Binder design against a DNA-deoxyinosine glycosylase

The target is a DNA-deoxyinosine glycosylase from unclassified Bacillota.

Target sequence: MCDLPPDKSKTSLNHETTSLNPNAPSLNQNTSPLNQNTSPLNQNTSPLNQNAPSLTHPFEPVYDQNSRLLILGSFPSVKSRELGFYYSHPRNRFWRLIADLRGRRLPDSIDEKRRLLLDSGIALWDVCGECEVTASADASIKRVAVNDLAPIFAAAKIEAVFTNGRTAHELYMKHLFSIWGLNAVYLPSTSPANAAMNYDKLKSIWQNELYKLLDSK

Starting minibinder, the first template: MDIFEKRPIVDSDDDGMLILLFPDGTIKFIDADTFKERYPGDITFEEFLEKGFENFSEEEYKALVEALQ

Here is the predicted structure of the unmutated complex.
């Protein structure tokens, strides 16, 4: 079966983001004060403040023993957390892009998305496992605790790491590179808000970086 | 490091939020209303998302970073 047309948008499929919220992370509302010596969860320069509100990464990583490359974002958006899976915003180009690079049709369900990744030798996760957030109107992340990549590296022979976006790249290089020893290859973000990167340009860059590993198995 | 000497890394999420990664490790999320409220210049939120800091004079860059901190 041939590839789905990558650049044909359906006129009936409205790609505007109707569910974009202001950055309003779900806060941990456990009101018990935690007055204890801080322990770093990961190699962040400062431990998370136990009394600050935080967000926890809601998804398990996708991988199996056949995974050969790892793609990391930074942390799932509000829409992806609401919909329950990575890059679930209807206008995010990630799933179309991977499907096009593999000659597969656009996956519709979580199971199809997982199958596309695993059939392609792709492990998927994000750098941030837990984030200290501000409660102010100017929501920001002050500190991150990064995910432990050990289960992925123990289960699969990961040959290369790629980051979807600059935030993921910066955080990986700062916190994870010294642990795992693999450089991360920067990839321009699949977010529809990355307006400087039209789909054809995005696909060309991703294809050029990924093709060796996708073609080799 | 002087935050005006090293420009923040510009990124975006699929909710249409601007992401700024500052040299001190702070990550700031800015929506369009907040951008419009704080930035005194003529560039729109959409133009900034498209162009980032690449077309800013040093003076415009400093003004924008001050407005968005």
């Amino acid at each position: 079966m041939c590839d789905l047309p990558p650049d044909k948008s359906k006129t009936s499929l409205n790609h505007e983001t109707t569910s974009l919220n202001p950055n309003a992370p779900s806060l941990n509302q456990n009101t018990s004060p935690l007055n204890q010596n801080t322990s770093p969860l990961n190699q962040n320069t400062s431990p998370l403040n136990q009394n600050a509100p935080s967000l926890t990464h809601p998804f398990e990583p996708v991988y199996d023993q056949n995974s050969r490359l790892l793609i990391l974002g930074s942390f799932p958006s509000v829409k992806s957390r609401e919909l329950g899976f990575y890059y679930s915003h209807p206008r995010n180009r990630f799933w179309r892009l991977i499907a096009d690079l593999r000659g597969r049709r656009l996956p519709d369900s979580i199971d199809e998305k997982r199958r596309l990744l695993l059939d392609s030798g792709i492990a998927l996760w994000d750098v941030c496992g837990e984030c200290e957030v501000t409660a102010s109107a100017d929501a920001s992340i002050k500190r991150v605790a990064v995910n432990d990549l050990a289960p992925i590296f123990a289960a699969a022979k990961i040959e290369a790491v790629f980051t979807n976006g600059r935030t993921a790249h910066e955080l990986y290089m700062k916190h994870l590179f010294s642990i795992w020893g693999l450089n991360a290859v920067y990839l321009p973000s699949t977010s529809p808000a990355n307006a400087a990167m039209n789909y054809d340009k995005l696909k060309s860059i991703w294809q050029n970086e990924l093709y060796k590993l996708l073609d080799s198995k | 490091m002087d935050i005006f000497e090293k420009r923040p890394i510009v990124d975006s999420d699929d909710d249409g939020m601007l992401i700024l990664l500052f040299p001190d490790g702070t990550i700031k999320f800015i929506d369009a209303d907040t951008f419009k409220e704080r930035y005194p210049g003529d560039i729109t939120f959409e133009e900034f998302l498209e162009k980032g800091f690449e077309n800013f004079s040093e003076e415009e860059y400093k003004a924008l970073v001050e407005a968005l901190q």

Every structure and binding effect described here is inferred by computation, not observed.

1. We begin with I9→R and D15→W. Binder I9 rests against target R166 and E170, while D15 hydrogen-bonds to the backbone of target V78 and K79. The pair is predicted to impair binding. The variant cannot be placed reliably; arginine may be repelled by R166, or tryptophan may forfeit the backbone bonds.

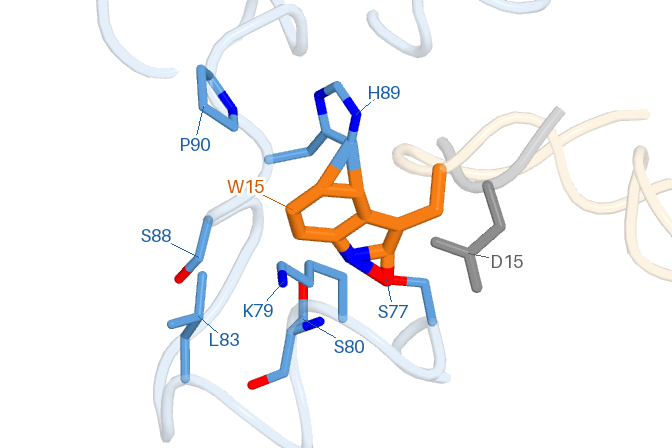
D15→W near target S77, K79 and H89, with the old side chain gray, the new one orange and target residues blue. Here and below, any dashes link polar atoms that lie close in one sampled model; the discussion ignores those that don't recur across predictions.

2. Next come D11→E and L21→F. Binder D11 touches target G165 and hydrogen-bonds to the backbone and side chain of T167; L21 lies against target E170. This variant is expected to be a weaker binder. Its position is uncertain, and either larger side chain could be responsible.

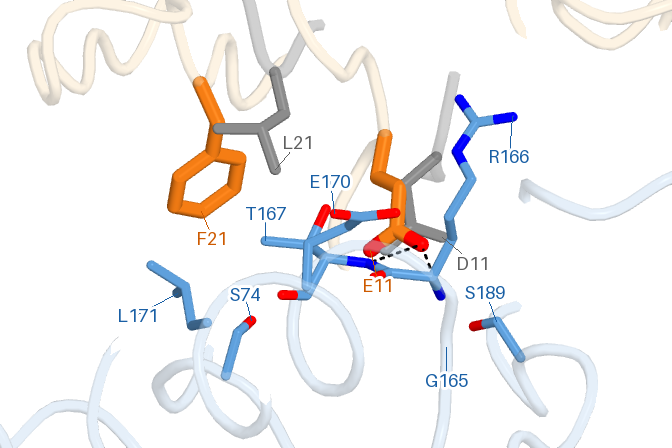
D11→E and L21→F beside target G165, T167 and E170.

3. Here I9→R, at the contact with target R166 and E170, joins D14→H, where the aspartate touches target S77. The replacements are predicted to weaken binding. No dependable complex emerges. Arginine is common to this variant and the first, which makes it a suspect, though it is never tested alone.

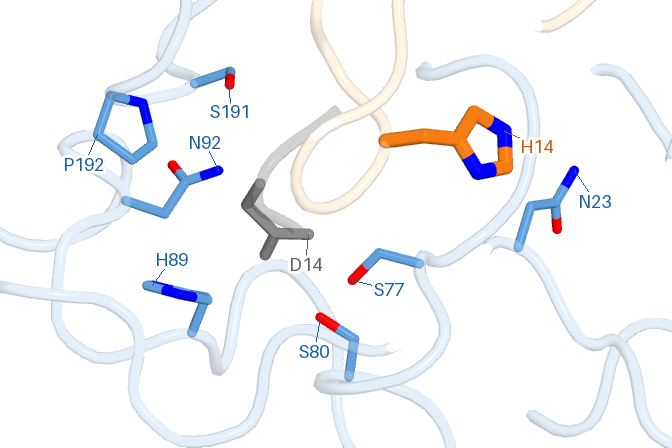
D14→H overlaid on the template's pose, near target S77, S80 and N92.

4. Now take D14→E with M17→S. Binder D14 touches target S77, and M17 has no lasting target contact. The combination is predicted to improve binding and becomes the template. The binder repositions, and E14 meets target P76 and Y87, hydrogen-bonds to S77 and S80, and bonds through its backbone to N92. Binder D15 also settles against target K79. Glutamate's longer reach plausibly outweighs its proximity to the negative target D126, although S17, still out of contact, could help indirectly.

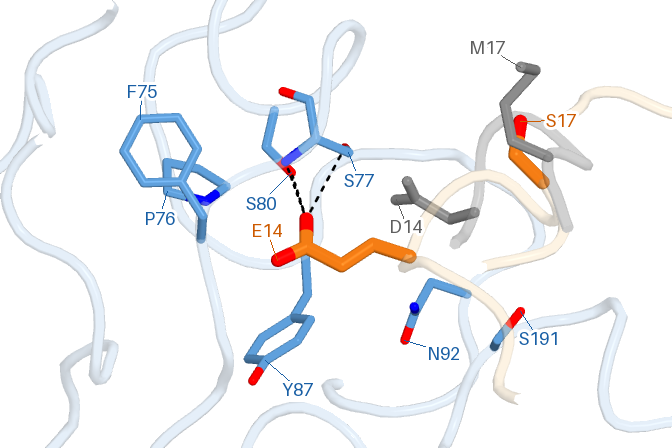
D14→E and M17→S, with target P76, S77, S80, Y87 and N92.

5. E14→Y changes the glutamate bonded to target S77 and S80, while I19→T changes an isoleucine resting on target T167. Together they are predicted to diminish binding sharply. The arrangement is unresolved, but tyrosine may fit the serine-lined site poorly, and threonine offers less nonpolar surface.

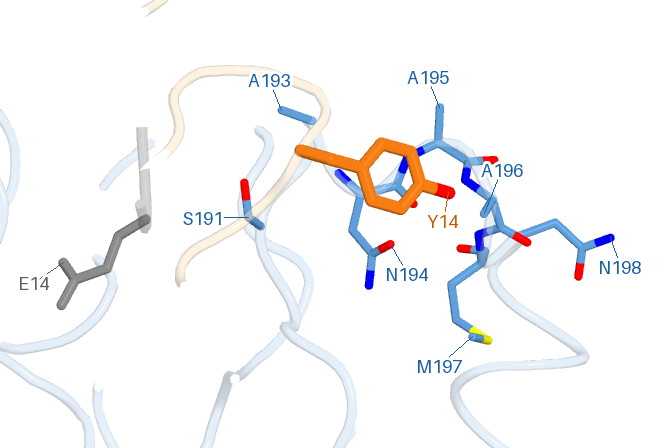
E14→Y overlaid on the template's pose, near target S191, A193 and N194.

6. D15→L comes alone. The aspartate hydrogen-bonds to target S77 and the V78 and K79 backbone, and contacts K79 and H89. We expect a weaker binder. No trustworthy placement is found, probably because leucine is similar in size but its side chain cannot accept hydrogen bonds.

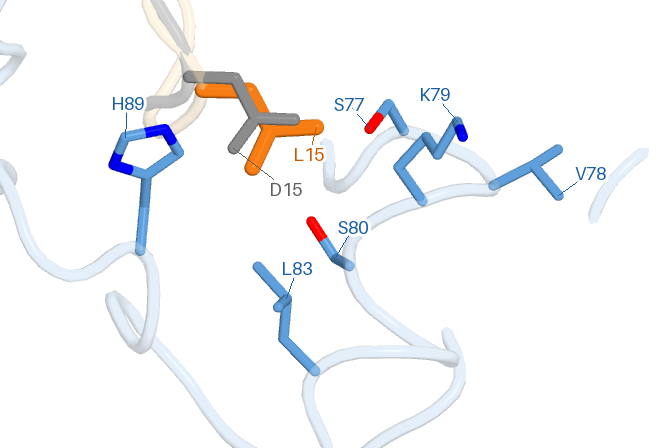
D15→L beside target S77, V78, K79 and H89.

7. Consider S12→H and L49→H. Binder S12 hydrogen-bonds to target S191, and L49 sits against target A193. The pair is predicted to impair binding. In a shifted complex, H12 bonds to the A193 backbone and touches N194, while H49 stays against A193. Bulk at position 12 may displace the binder, or the alanine may prefer leucine as a neighbour.

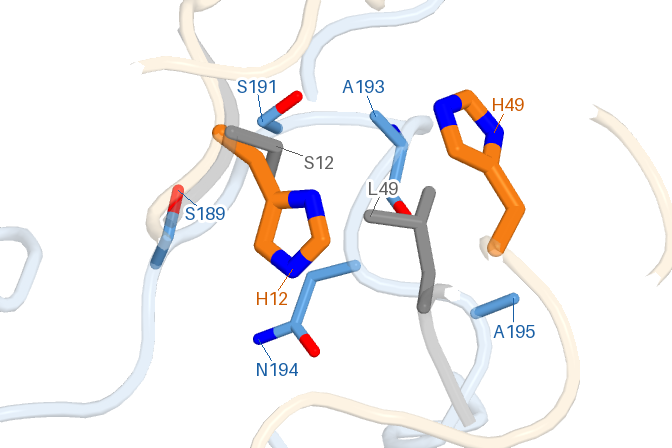
S12→H and L49→H near target S191, A193 and N194.

8. Q69→H alters the binder's last residue, which only grazes target D138. It is predicted to weaken binding. Histidine makes no persistent contact, the binder moves, and E14 loses its backbone bond to target N92. The local contacts do not explain that distant effect.

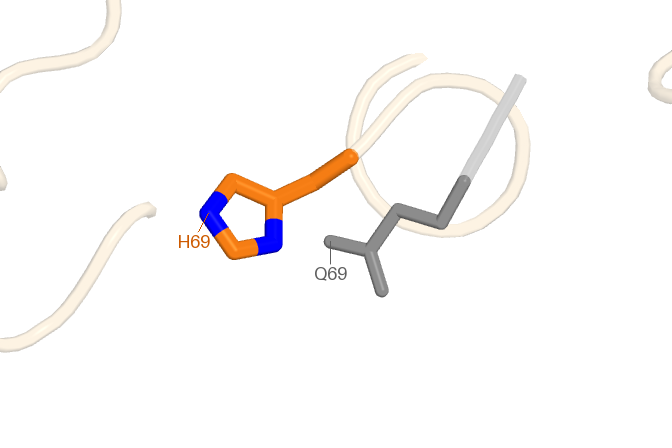
Q69→H, with no target residue close enough to draw.

9. D11→E and L21→F return on the current template. Binder D11 now hydrogen-bonds to the backbone of target R166 as well as to T167, and L21 still meets target E170. The variant is expected to be a much weaker binder. Again it has no reliable placement; an extra methylene could push the carboxylate past its partners, though phenylalanine may share the blame.

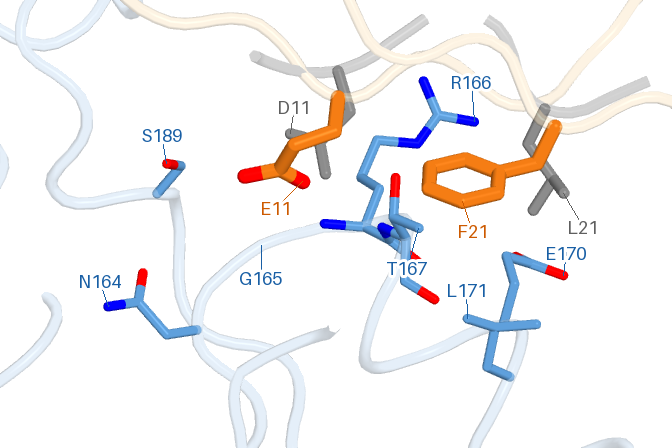
D11→E and L21→F overlaid on the template's pose, near target R166, T167 and E170.

10. D15→Y replaces the aspartate bonded to target S77 and the V78 and K79 backbone. The change is predicted to diminish binding. Tyrosine still lies against S77, K79 and H89, and a rearrangement brings binder F53 onto target N194, but the hydrogen bonds at position 15 disappear. As with leucine, surface contact seems a poor substitute for them.

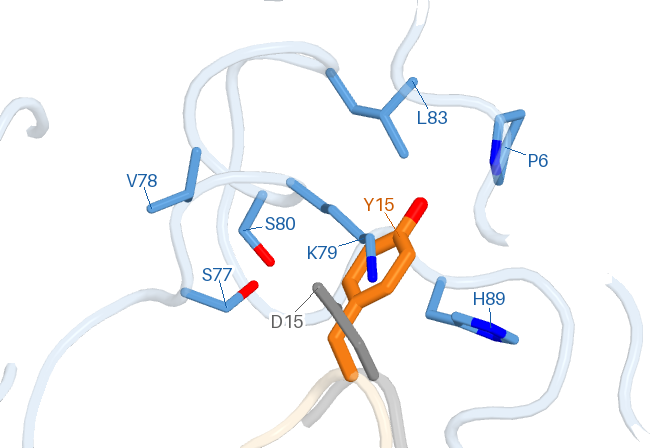
D15→Y beside target S77, K79 and H89.

11. Now D15→Y, at that same hydrogen-bonding position, accompanies G16→W. The glycine only skims target S191, P192 and A193. The prediction is that binding weakens greatly, and the complex is poorly defined. Since tyrosine alone costs less, tryptophan probably adds a penalty, through crowding or lost backbone flexibility.

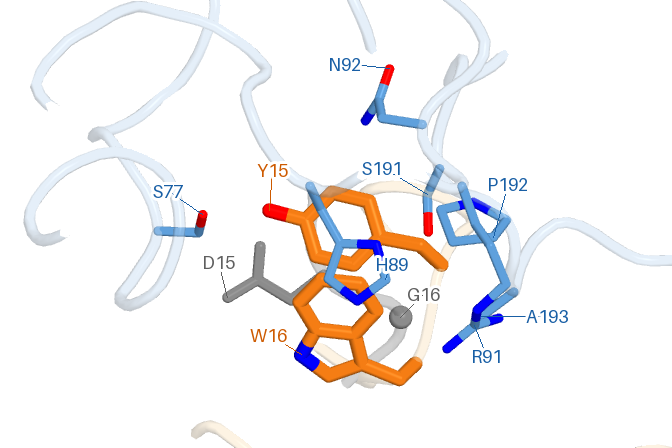
D15→Y and G16→W overlaid on the template's pose, near target H89, S191 and P192.

12. We turn to the binder's third strand, with T26→E and F29→M. T26 brushes target S140, I141 and K142; F29 rests on target I141 and shares a backbone hydrogen bond with A139. The pair is predicted to strengthen binding, and both replacements enter the template. E26 hydrogen-bonds to S140 and forms a salt bridge with K142. As the binder shifts, M29 keeps only slight contact with A139, and binder K28 loses its salt bridge to target D138. The new charge pair is a likely benefit, though its effect is not isolated.

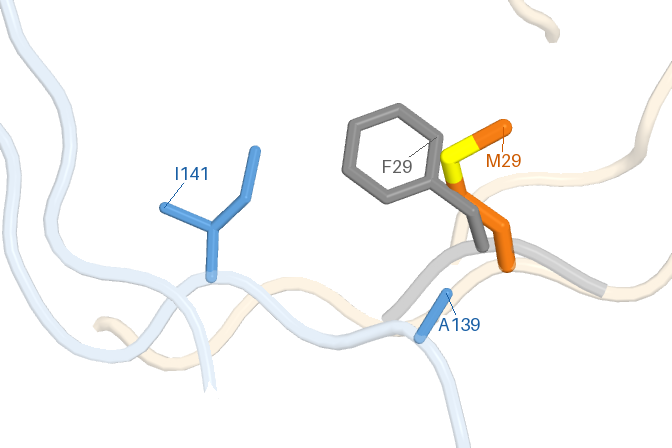
F29→M beside target A139 and I141.

13. I27→Q changes a residue whose backbone hydrogen-bonds to that of target I141. This is predicted to impair binding severely, and no credible complex results. Glutamine could make the same backbone bond, so the branched, nonpolar isoleucine may matter for holding the strand in shape.

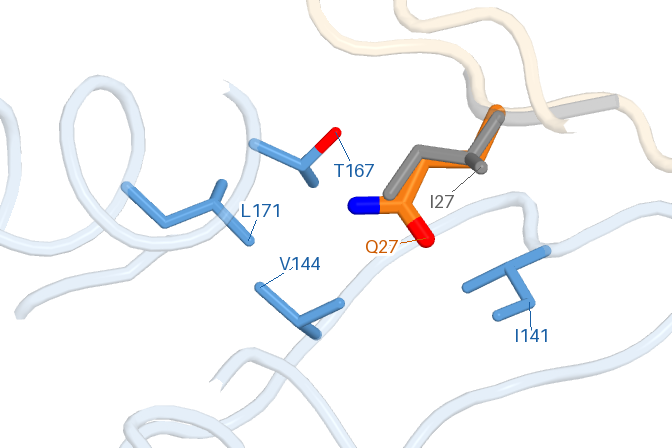
I27→Q overlaid on the template's pose, near target I141, V144 and L171.

14. S12→G removes a side chain from a position that hydrogen-bonds to target S189 and S191. The variant is expected to be a far stronger binder and becomes the template. Glycine makes only glancing contact with S189, S191 and A193, so the contacts do not explain the gain. Extra room or backbone freedom may help, consistent with the histidine variant's result.

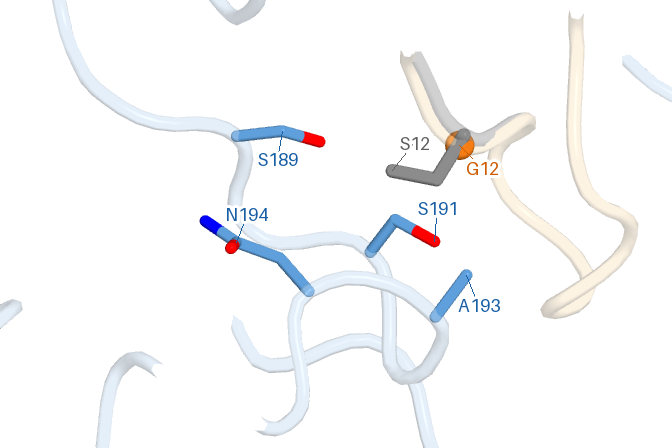
S12→G near target S189, S191 and A193.

15. Next are I19→F and L21→F. Binder I19 now just grazes target T167, and L21 contacts target E170. The replacements are predicted to weaken binding substantially. F19 reaches target I141, and F21 meets L171 instead of E170. These nonpolar pairings look suitable, but the rings may be too bulky for the binder's second strand.

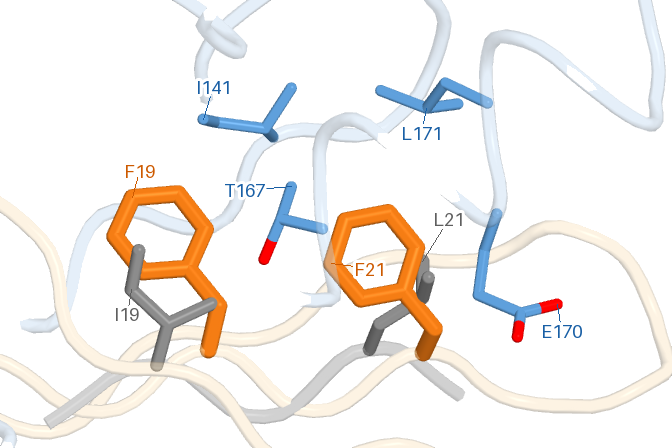
I19→F and L21→F among target I141, T167, E170 and L171.

16. E26→T restores the original threonine in place of the salt bridge partner of target K142, alongside P40→L, which has no stable target contact. Binding is predicted to diminish markedly. T26 only brushes I141 and K142, and L40 stays out of contact. Binder E46 gains target A195, while F53 leaves A193 and N194. The missing salt bridge is a plausible cause, but losing proline could also reshape the binder.

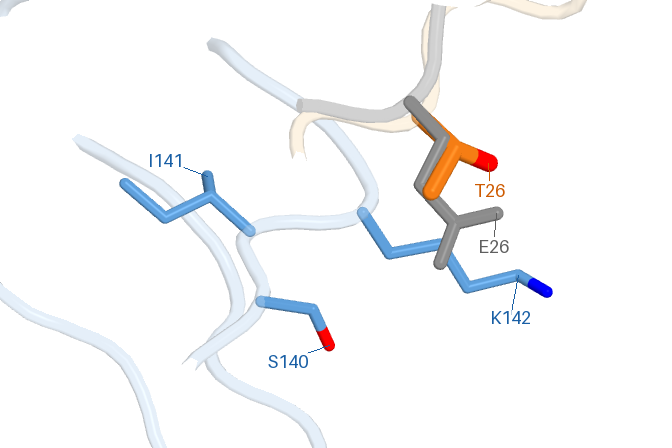
E26→T beside target S140, I141 and K142.

17. D11→N and E14→D alter the acids that hydrogen-bond to target R166 and T167, and to S77 and S80, respectively. We expect a much weaker binder. N11 touches G165 and R166 without those bonds. D14 keeps Y87 and the bonds involving backbone at S77 and N92, but loses P76 and both serine hydroxyls. Charge at position 11 and reach at 14 may each matter.

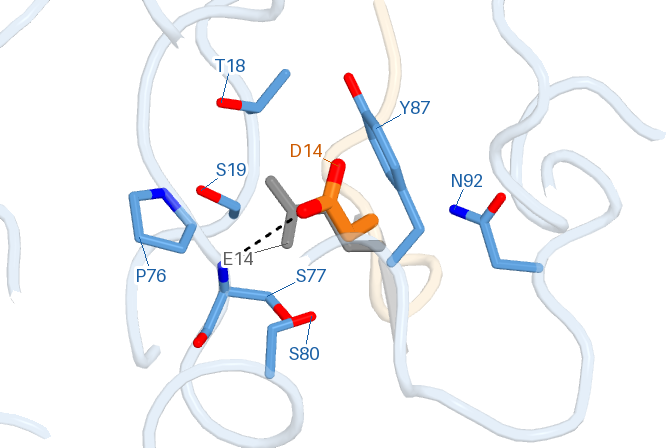
E14→D near target P76, S77, S80 and Y87.

The best design overall is variant 14, carrying S12→G, D14→E, M17→S, T26→E and F29→M. It is expected to be a far stronger binder than the start, and its interface is modelled with confidence.

Final sequence: MDIFEKRPIVDGDEDGSLILLFPDGEIKMIDADTFKERYPGDITFEEFLEKGFENFSEEEYKALVEALQ

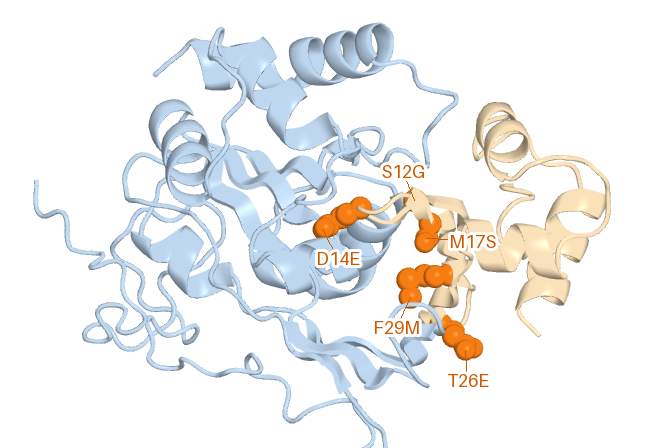
The final complex, with the target pale blue, the binder pale orange and side chains that differ from the start as orange spheres.

What does this target want? The predictions favor precisely sized acids on the binder: aspartate at 11 for the start of the target helix at R166 and T167, glutamate at 14 for S77 and S80, and aspartate at 15 for the V78 and K79 backbone. They favor glycine at 12, beside D13, whose backbone bonds to target S191, and probably glycine at 16.

Along the binder's third strand, they favor isoleucine at 27 and probably glutamate at 26, opposite target K142. In the final model, the backbones of binder I27 and M29 pair with target I141 and A139. Binder I9 and L21 rest on target E170, L49 and F53 cover A193, and E54 forms a salt bridge with R166.

The predictions argue against trading the hydrogen-bonding acids for nonpolar or aromatic side chains. With less certainty, because the replacements come in pairs, they also discourage arginine at 9 and bulky rings at 12, 16, 19 and 21.